Client: Which surface of the target does this binder cover? The target is the PTS glucose transporter subunit IIA from Eubacteriales, and the binder is a 63-residue minibinder of three helices.
Target sequence: MGKPIAFCLYLGYNAGKELPLKGGSPMAVPSVFASPVSGSVLPLSQCEDPCFAQGRMGRGVLLLPSTHTLLAPADAQVYFAFSTGHAVGLQTSLGEQFILHVGLDTHRLQGRGFQLHVSRGDMVARGEPLLTFDPTILTQSGFSLAMPMVFCNCAQRRLRILKLGMVAAGEDLVMLY
Starting binder sequence: MSEVIEKMKELLEELKKDPGRDPEFYFTIIFELAKEVETEEEKEQFLSLLRQILDVFEESAKQ

Folding the sequences together gives this model.
């Protein structure tokens, strides 16, 4: 079946391959990532968990969700999905690897309040549902709803937050270039 | 020298020996190790090792 991947390949250098970056080259392809939820956008440094706030898992943004089904920020492959459903890792065709983590320390819920819509290895399109969480179960159990979105292997890229304050699910949020 | 970095290196070596193992096992440990990172040098080394672990997962995910 024809997939949107052909569009990306059509625009790429040496169709079907990642574009190599040469030192100082303007040939780098910018990547745009949508917000997985509606809610508030805050600097990642404001996260209560220093693992995220101090960039130990990479740079990114912090979301305070008002919706509860995470949508894929970009066309990607699911690298991993915790069986407990509280976090997923995605990789784009350009090799950008990022993690969507619902709440803080929410692995301790052991799956309560989470439902995965994807499995490891799945290809997802931007806007496709990844997982749903129940905010009442999280808050009644004493967990934050704060949602770090972190890019784990993009230290050499520039990261721009395109929207501060309120964002709608599916709206452009982060650009890597 | 750093205990957290030594544990990350051991985790990467274990993964290389059995690259088909479920990534969930590794990420459970990685998130716990991230709590022990203290210095900017440790953070840089941690992220470099995380990149290498993710590369192994990428290879496995193409199967």
């Amino acid at each position: 079946m024809g997939k949107p991947i052909a569009f990306c390949l059509y625009l790429g250098y040496n169709a079907g391959k990642e574009l190599p970056l040469k030192g100082g080259s303007p040939m780098a392809v910018p990547s745009v990532f949508a917000s997985p939820v509606s809610g508030s956008v805050l600097p990642l440094s404001q996260c209560e968990d220093p693992c995220f706030a101090q960039g130990r898992m990479g740079r990114g943004v912090l979301l305070l969700p008002s919706t509860h089904t995470l949508l894929a920020p970009a066309d990607a492959q699911v690298y991993f999905a915790f069986s407990t459903g509280h976090a997923v890792g995605l990789q784009t065709s350009l090799g950008e690897q990022f993690i969507l983590h619902v709440g803080l320390d929410t692995h301790r819920l052991q799956g309560r309040g989470f439902q995965l819509h994807v499995s490891r290895g799945d290809m997802v399109a931007r806007g496709e549902p990844l997982l749903t969480f129940d905010p009442t179960i999280l808050t009644q159990s004493g967990f934050s709803l704060a949602m770090p979105m972190v890019f784990c292997n993009c230290a050499q890229r520039r990261l721009r937050i395109l929207k501060l304050g309120m964002v709608a699910a599916g709206e452009d949020l982060v650009m890597l270039y | 020298m750093s205990e957290v970095i030594e544990k990350m290196k051991e985790l990467l070596e274990e993964l290389k020996k059995d690259p088909g193992r479920d990534p969930e096992f590794y990420f459970t440990i990685i998130f716990e190790l991230a709590k022990e990172v203290e210095t900017e040098e440790e953070k840089e080394q941690f992220l470099s090792l995380l990149r290498q672990i993710l590369d192994v997962f990428e290879e496995s995910a193409k199967q």

Consultant: It covers a greasy patch of strands with a polar rim. On the target, F80, F82, I99 and H101 lie at the center, with F52 and M57 beside them. C51 and R56 form one edge, Q91, Q97, C152 and N153 another, and S83 and R120 sit further out. The binder's helices 2 and 3 make the contacts; helix 1 stays behind them. Every structure here is computed, and every effect is called from a structure prediction model's score for the interface, with nothing measured in a lab.

Client: Take A34P together with E58A. What do those positions do?

Consultant: Binder A34, in helix 2, sits against the target's C51, and its backbone hydrogen-bonds R56. Binder E58, in helix 3, hydrogen-bonds the target's Q91. The variant is a large predicted loss, so the starting design remains the incumbent. The model finds no reliable placement for either new residue. Proline tends to disrupt a helix, which may be part of the reason, but the two edits came together and neither can be blamed alone.

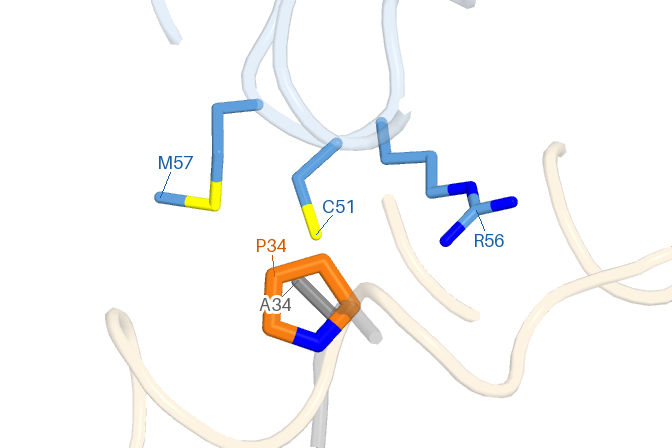
A34P, laid onto the earlier design's pose, near C51, R56 and M57, with the old side chain gray, the new one orange and the target blue. Only one of the repeated predictions is pictured each time, with dashes for its possible hydrogen bonds; the description keeps to bonds found in a majority of the models.

Client: And E58I by itself?

Consultant: The incumbent still has E58 here, hydrogen-bonded to the target's Q91. Isoleucine brings a large predicted loss, and the incumbent stays. The model no longer places the residue with confidence, so there are no new contacts to read. A plausible reason is that a bulky, greasy side chain suits the polar surroundings of Q91 poorly.

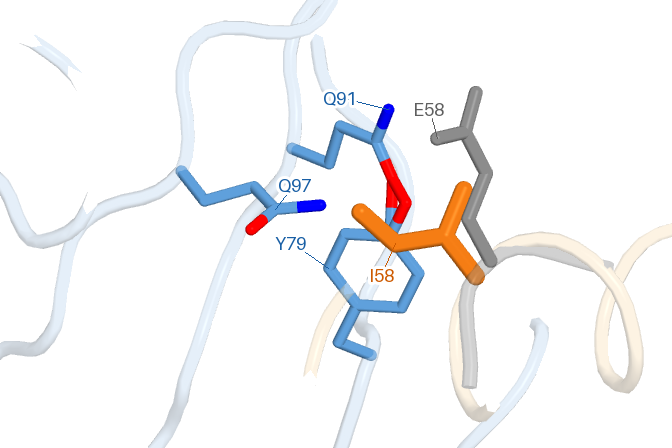
E58I, laid onto the earlier design's pose, near the target's Y79, Q91 and Q97.

Client: What about F57M, one position earlier in helix 3?

Consultant: Binder F57 rests on the target's Y79, ring against ring. Changing it to methionine gives a predicted gain, and the variant becomes the incumbent. Yet M57 holds no lasting contact with the target in this model, so the contacts do not explain the improvement. The edit was made alone, so the gain does belong to it.

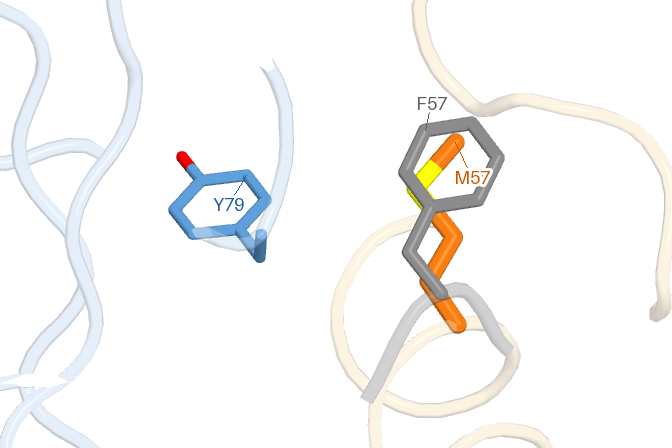
F57M near the target's Y79.

Client: Now K35Y, S48E and R51E in one variant.

Consultant: In the incumbent, K35 in helix 2 lies against the target's C51. S48, in helix 3, touches nothing steadily, and R51, also in helix 3, only grazes N153 and Q156. Together the three edits produce a large predicted loss, and the incumbent is kept. None of the new side chains gets a trustworthy position, and nothing here separates one edit's effect from the others'.

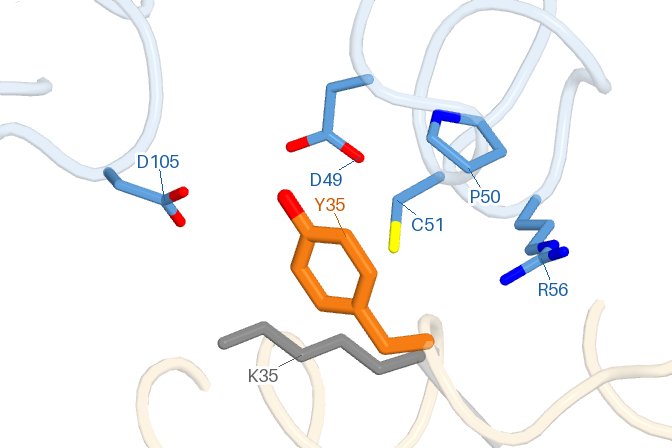
K35Y, laid onto the earlier design's pose, near the target's D49, P50, C51, R56 and D105.

Client: How does F27M fare when paired with E58A?

Consultant: Binder F27, in helix 2, is buried against the target's Y79, F80, F82 and I99, while E58 hydrogen-bonds Q91. The pair earns a predicted gain and is carried forward as the incumbent. M27 keeps F80 and F82 but gives up Y79 and I99; A58 drops the bond to Q91 and now meets Y79. Elsewhere, D55 gains a hydrogen bond to Q97. Methionine is greasy enough for the phenylalanines, which may be why it is accepted, but the credit belongs to the pair.

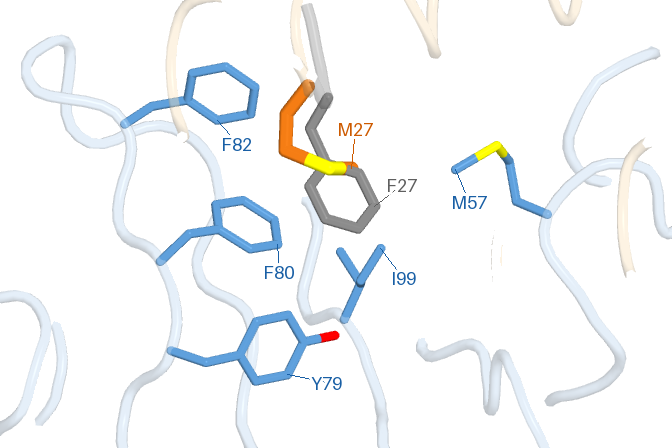
F27M near the target's M57, Y79, F80, F82 and I99.

Client: Consider A34Q.

Consultant: A34 still sits against the target's C51, with its backbone hydrogen-bonded to R56. Glutamine there is a large predicted loss, so the incumbent is unchanged. On paper the contacts look richer: Q34 keeps both of A34's and adds a side-chain hydrogen bond to R56. But K35 loses its touch on C51, and V37 its touch on R56. Probably the larger side chain crowds a spot that suits a small one.

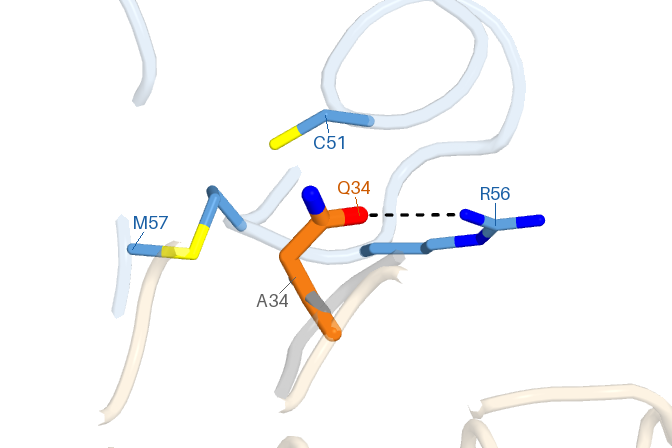
A34Q near the target's C51, R56 and M57.

Client: What happens with P19D, E24A and K62F combined?

Consultant: Binder P19, in the loop before helix 2, skims the target's R120. E24, in helix 2, lies on F82 and S83, and its side chain hydrogen-bonds both the backbone and the side chain of S83. K62, near the end of helix 3, lightly meets Q77 and Q91. This variant is a large predicted loss and is dropped. The model cannot place the new residues securely. Alanine cannot make E24's side-chain hydrogen bonds, a likely contributor, though the other two edits may share the blame.

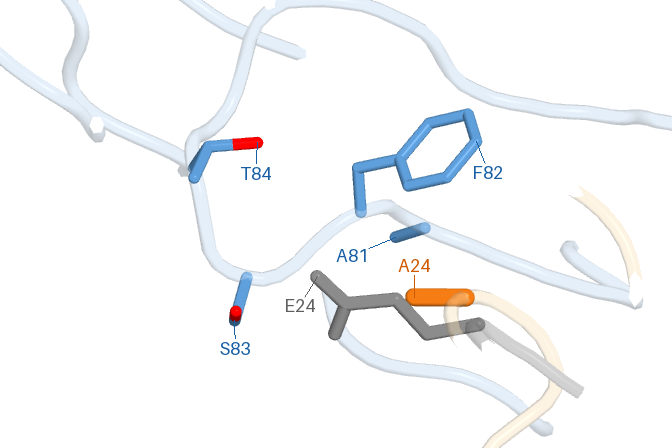
E24A, laid onto the earlier design's pose, near the target's A81, F82, S83 and T84.

Client: K35D with L54M?

Consultant: K35 touches the target's C51. L54, in helix 3, fits against Y79 and C152, and its backbone hydrogen-bonds Q97. The result is a large predicted loss, and the incumbent holds. D35 still reaches C51 but now lies close to the target's D49, also negative. M54 touches Y79, Q97, I99 and C152, so contact is not what it lacks. Repulsion between the two acids is the likelier reason, although the edits were not tried separately.

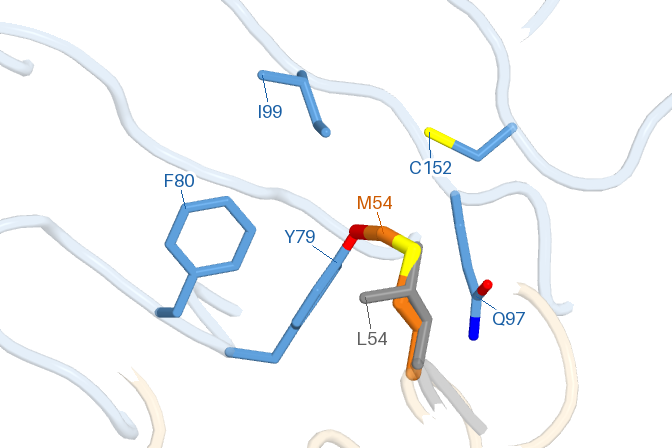
L54M near the target's Y79, F80, Q97, I99 and C152.

Client: And K9R with R51E?

Consultant: K9 is in helix 1, away from the target. R51, in helix 3, rests on the target's N153. Here too the model calls a large predicted loss, and the incumbent stays. R9 remains off the target and E51 remains on N153, so the contacts give no reason for the drop, and the pairing leaves its source open.

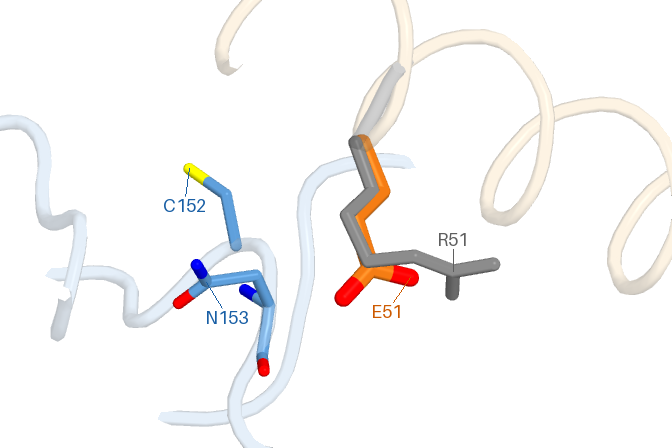
R51E near the target's C152 and N153.

Client: What does F31E do?

Consultant: Binder F31, in the middle of helix 2, is surrounded by the target's F52, M57, F82 and H101. Glutamate in its place causes a large predicted loss, so F31 is retained. The model has no dependable position for E31. The likely reason is simple: a charged side chain is poorly suited to a greasy, aromatic pocket.

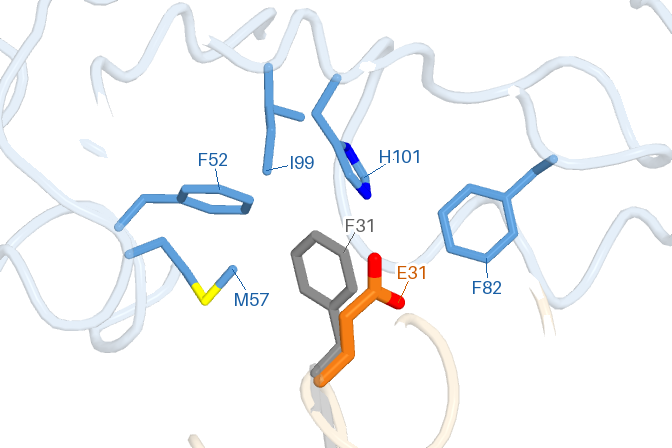
F31E, laid onto the earlier design's pose, near the target's F52, M57, F82, I99 and H101.

Client: Try R51E, L54I and D55N as one variant.

Consultant: All three lie in helix 3. R51 rests on the target's N153, L54 on Y79 and C152 with a backbone hydrogen bond to Q97, and D55 hydrogen-bonds Q97. Together they give a predicted gain and become the incumbent. E51 now hydrogen-bonds N153, and its backbone bonds Q97. I54 touches Y79, Q97 and C152, while N55 keeps its bond to Q97. Some contacts vanish elsewhere, including P23 on F80 and I30 on M57. The added polar bonds at N153 and Q97 may help, but the gain cannot be divided among the edits.

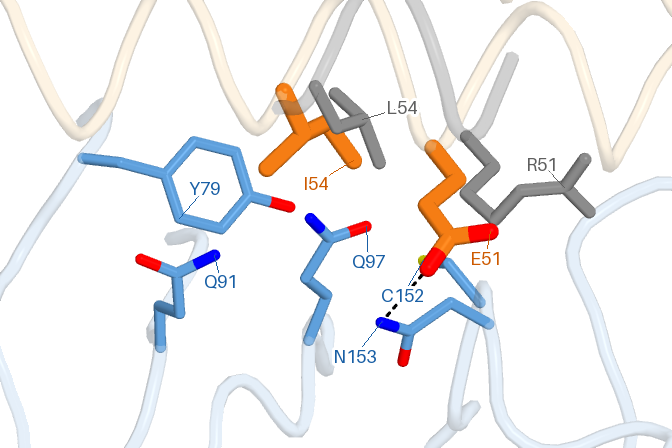
L54I and R51E near the target's Y79, Q91, Q97, C152 and N153.

Client: E24S alone?

Consultant: E24 still lies on the target's F82 and S83, its side chain hydrogen-bonded to S83 in two ways. Serine brings a large predicted loss, and the incumbent keeps its glutamate. No firm placement emerges for S24. Serine is polar but shorter and uncharged, so it probably cannot replace what glutamate does at S83.

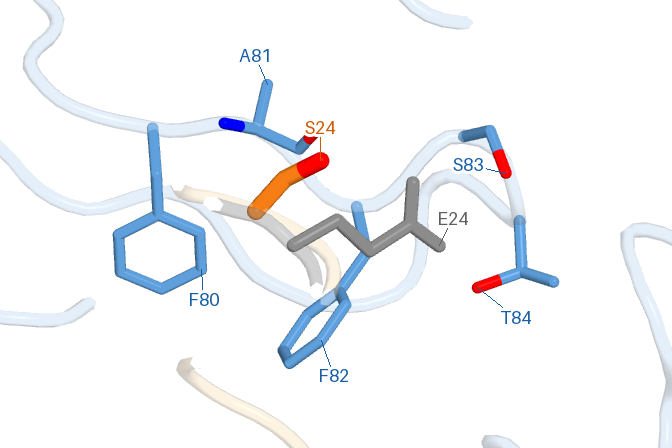
E24S, laid onto the earlier design's pose, near the target's F80, A81, F82, S83 and T84.

Client: M27F and F31Q together?

Consultant: M27 covers the target's F80 and F82. F31 is set among F52, M57, F82, I99 and H101. This variant is a large predicted loss, leaving the incumbent as it was. Neither new side chain is placed with confidence. Glutamine's polar end is a doubtful match for the greasy pocket around F31, but M27F came along with it, so its own effect stays unknown.

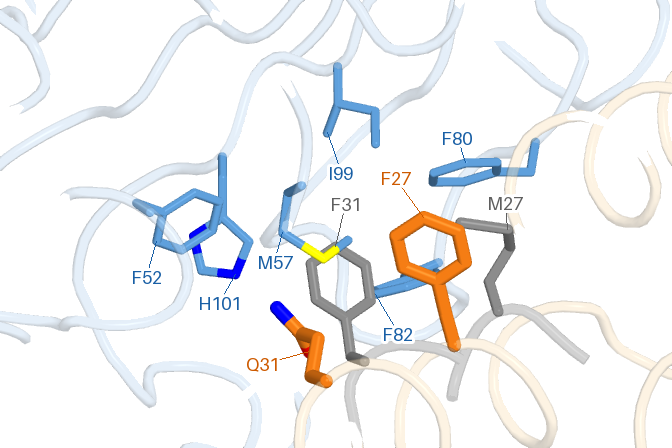
F31Q and M27F near the target's F52, M57, F80, F82, I99 and H101.

Client: K35Y again, this time with S60E?

Consultant: K35 touches the target's C51, and its backbone hydrogen-bonds R56. S60, late in helix 3, hydrogen-bonds R120. The model sees no predicted change, and the incumbent is retained. Y35 keeps both of K35's contacts and adds a hydrogen bond to D49, whereas E60 makes only slight contact with R120. The bond gained and the bond lost may offset each other.

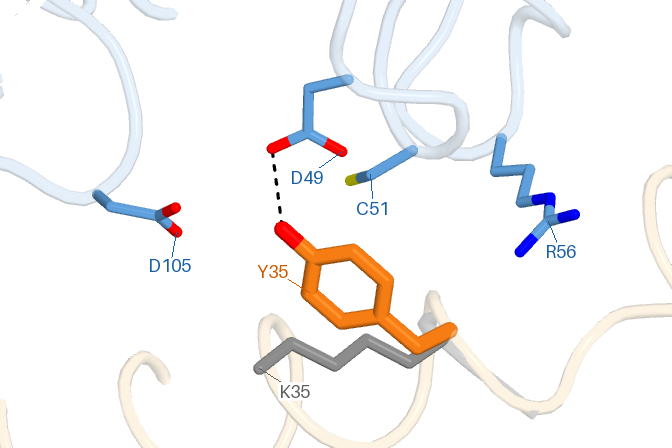
K35Y near the target's D49, C51, R56 and D105.

Client: G20K with S48E?

Consultant: G20 is in the loop before helix 2 and S48 is in helix 3; neither has a steady contact with the target. The outcome is neutral, with no predicted change, and the incumbent stands. K20 and E48 make no steady contact either, which fits the flat result.

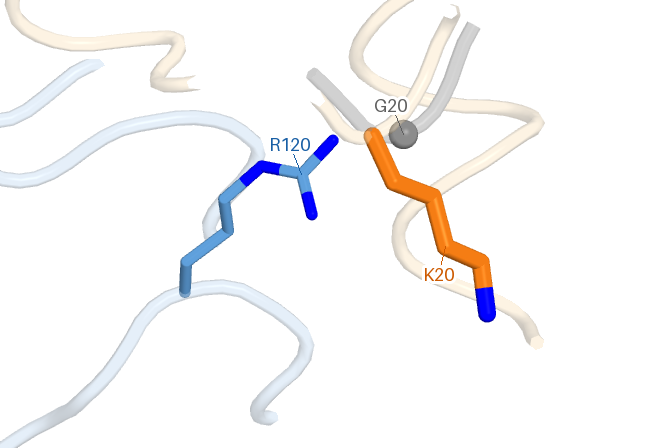
G20K near the target's R120.

Client: And K35L?

Consultant: K35 is as before, against the target's C51 with a backbone hydrogen bond to R56. Leucine is a large predicted loss, and the incumbent keeps its lysine. The model offers no reliable pose for L35. Acidic D49 and D105 are nearby, so a side chain with no polar group is probably a poor fit.

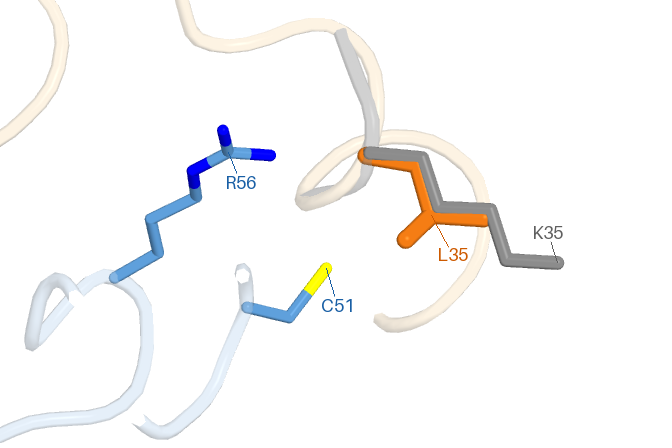
K35L, laid onto the earlier design's pose, near the target's C51 and R56.

Client: Which design is best overall, and how does it compare with the start?

Consultant: The best is the incumbent that came from R51E, L54I and D55N, which also carries F57M, F27M and E58A. Against the start it is a large predicted gain. M57 now touches the target's Y79, and its backbone hydrogen-bonds R120.
Final binder sequence: MSEVIEKMKELLEELKKDPGRDPEFYMTIIFELAKEVETEEEKEQFLSLLEQIINVMAESAKQ

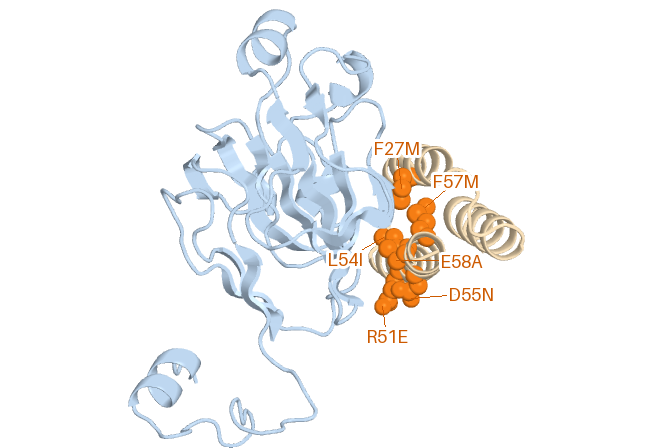
The whole final complex, with the target pale blue, the binder pale orange and the side chains that differ from the start shown as orange spheres.

Client: So what does this target want from a binder?

Consultant: The predictions favor a greasy center with selective polar contacts around it. At 31, keep phenylalanine for the pocket of F52, M57, F82, I99 and H101; glutamate alone is heavily penalized, and glutamine fails in company. At 27, methionine serves well against F80 and F82, though it was never tested alone. At 54, isoleucine belongs to a winning set, while methionine was tried only beside K35D.

At 24, keep glutamate for S83: serine fails alone, and alanine fails in a group. At 34, keep alanine, since glutamine fails alone and proline fails in a pair. At 35, lysine is safe and tyrosine appears tolerable in one pairing; avoid leucine, and be wary of aspartate near D49.

On helix 3, methionine at 57 is favored on its own evidence. At 58, avoid isoleucine; alanine does well beside F27M but poorly beside A34P. Glutamate at 51 depends on its company, helping only alongside L54I and D55N. K43, which reaches Q54's backbone, and L47, which sits on M57, also contribute contacts, but no edit tested them.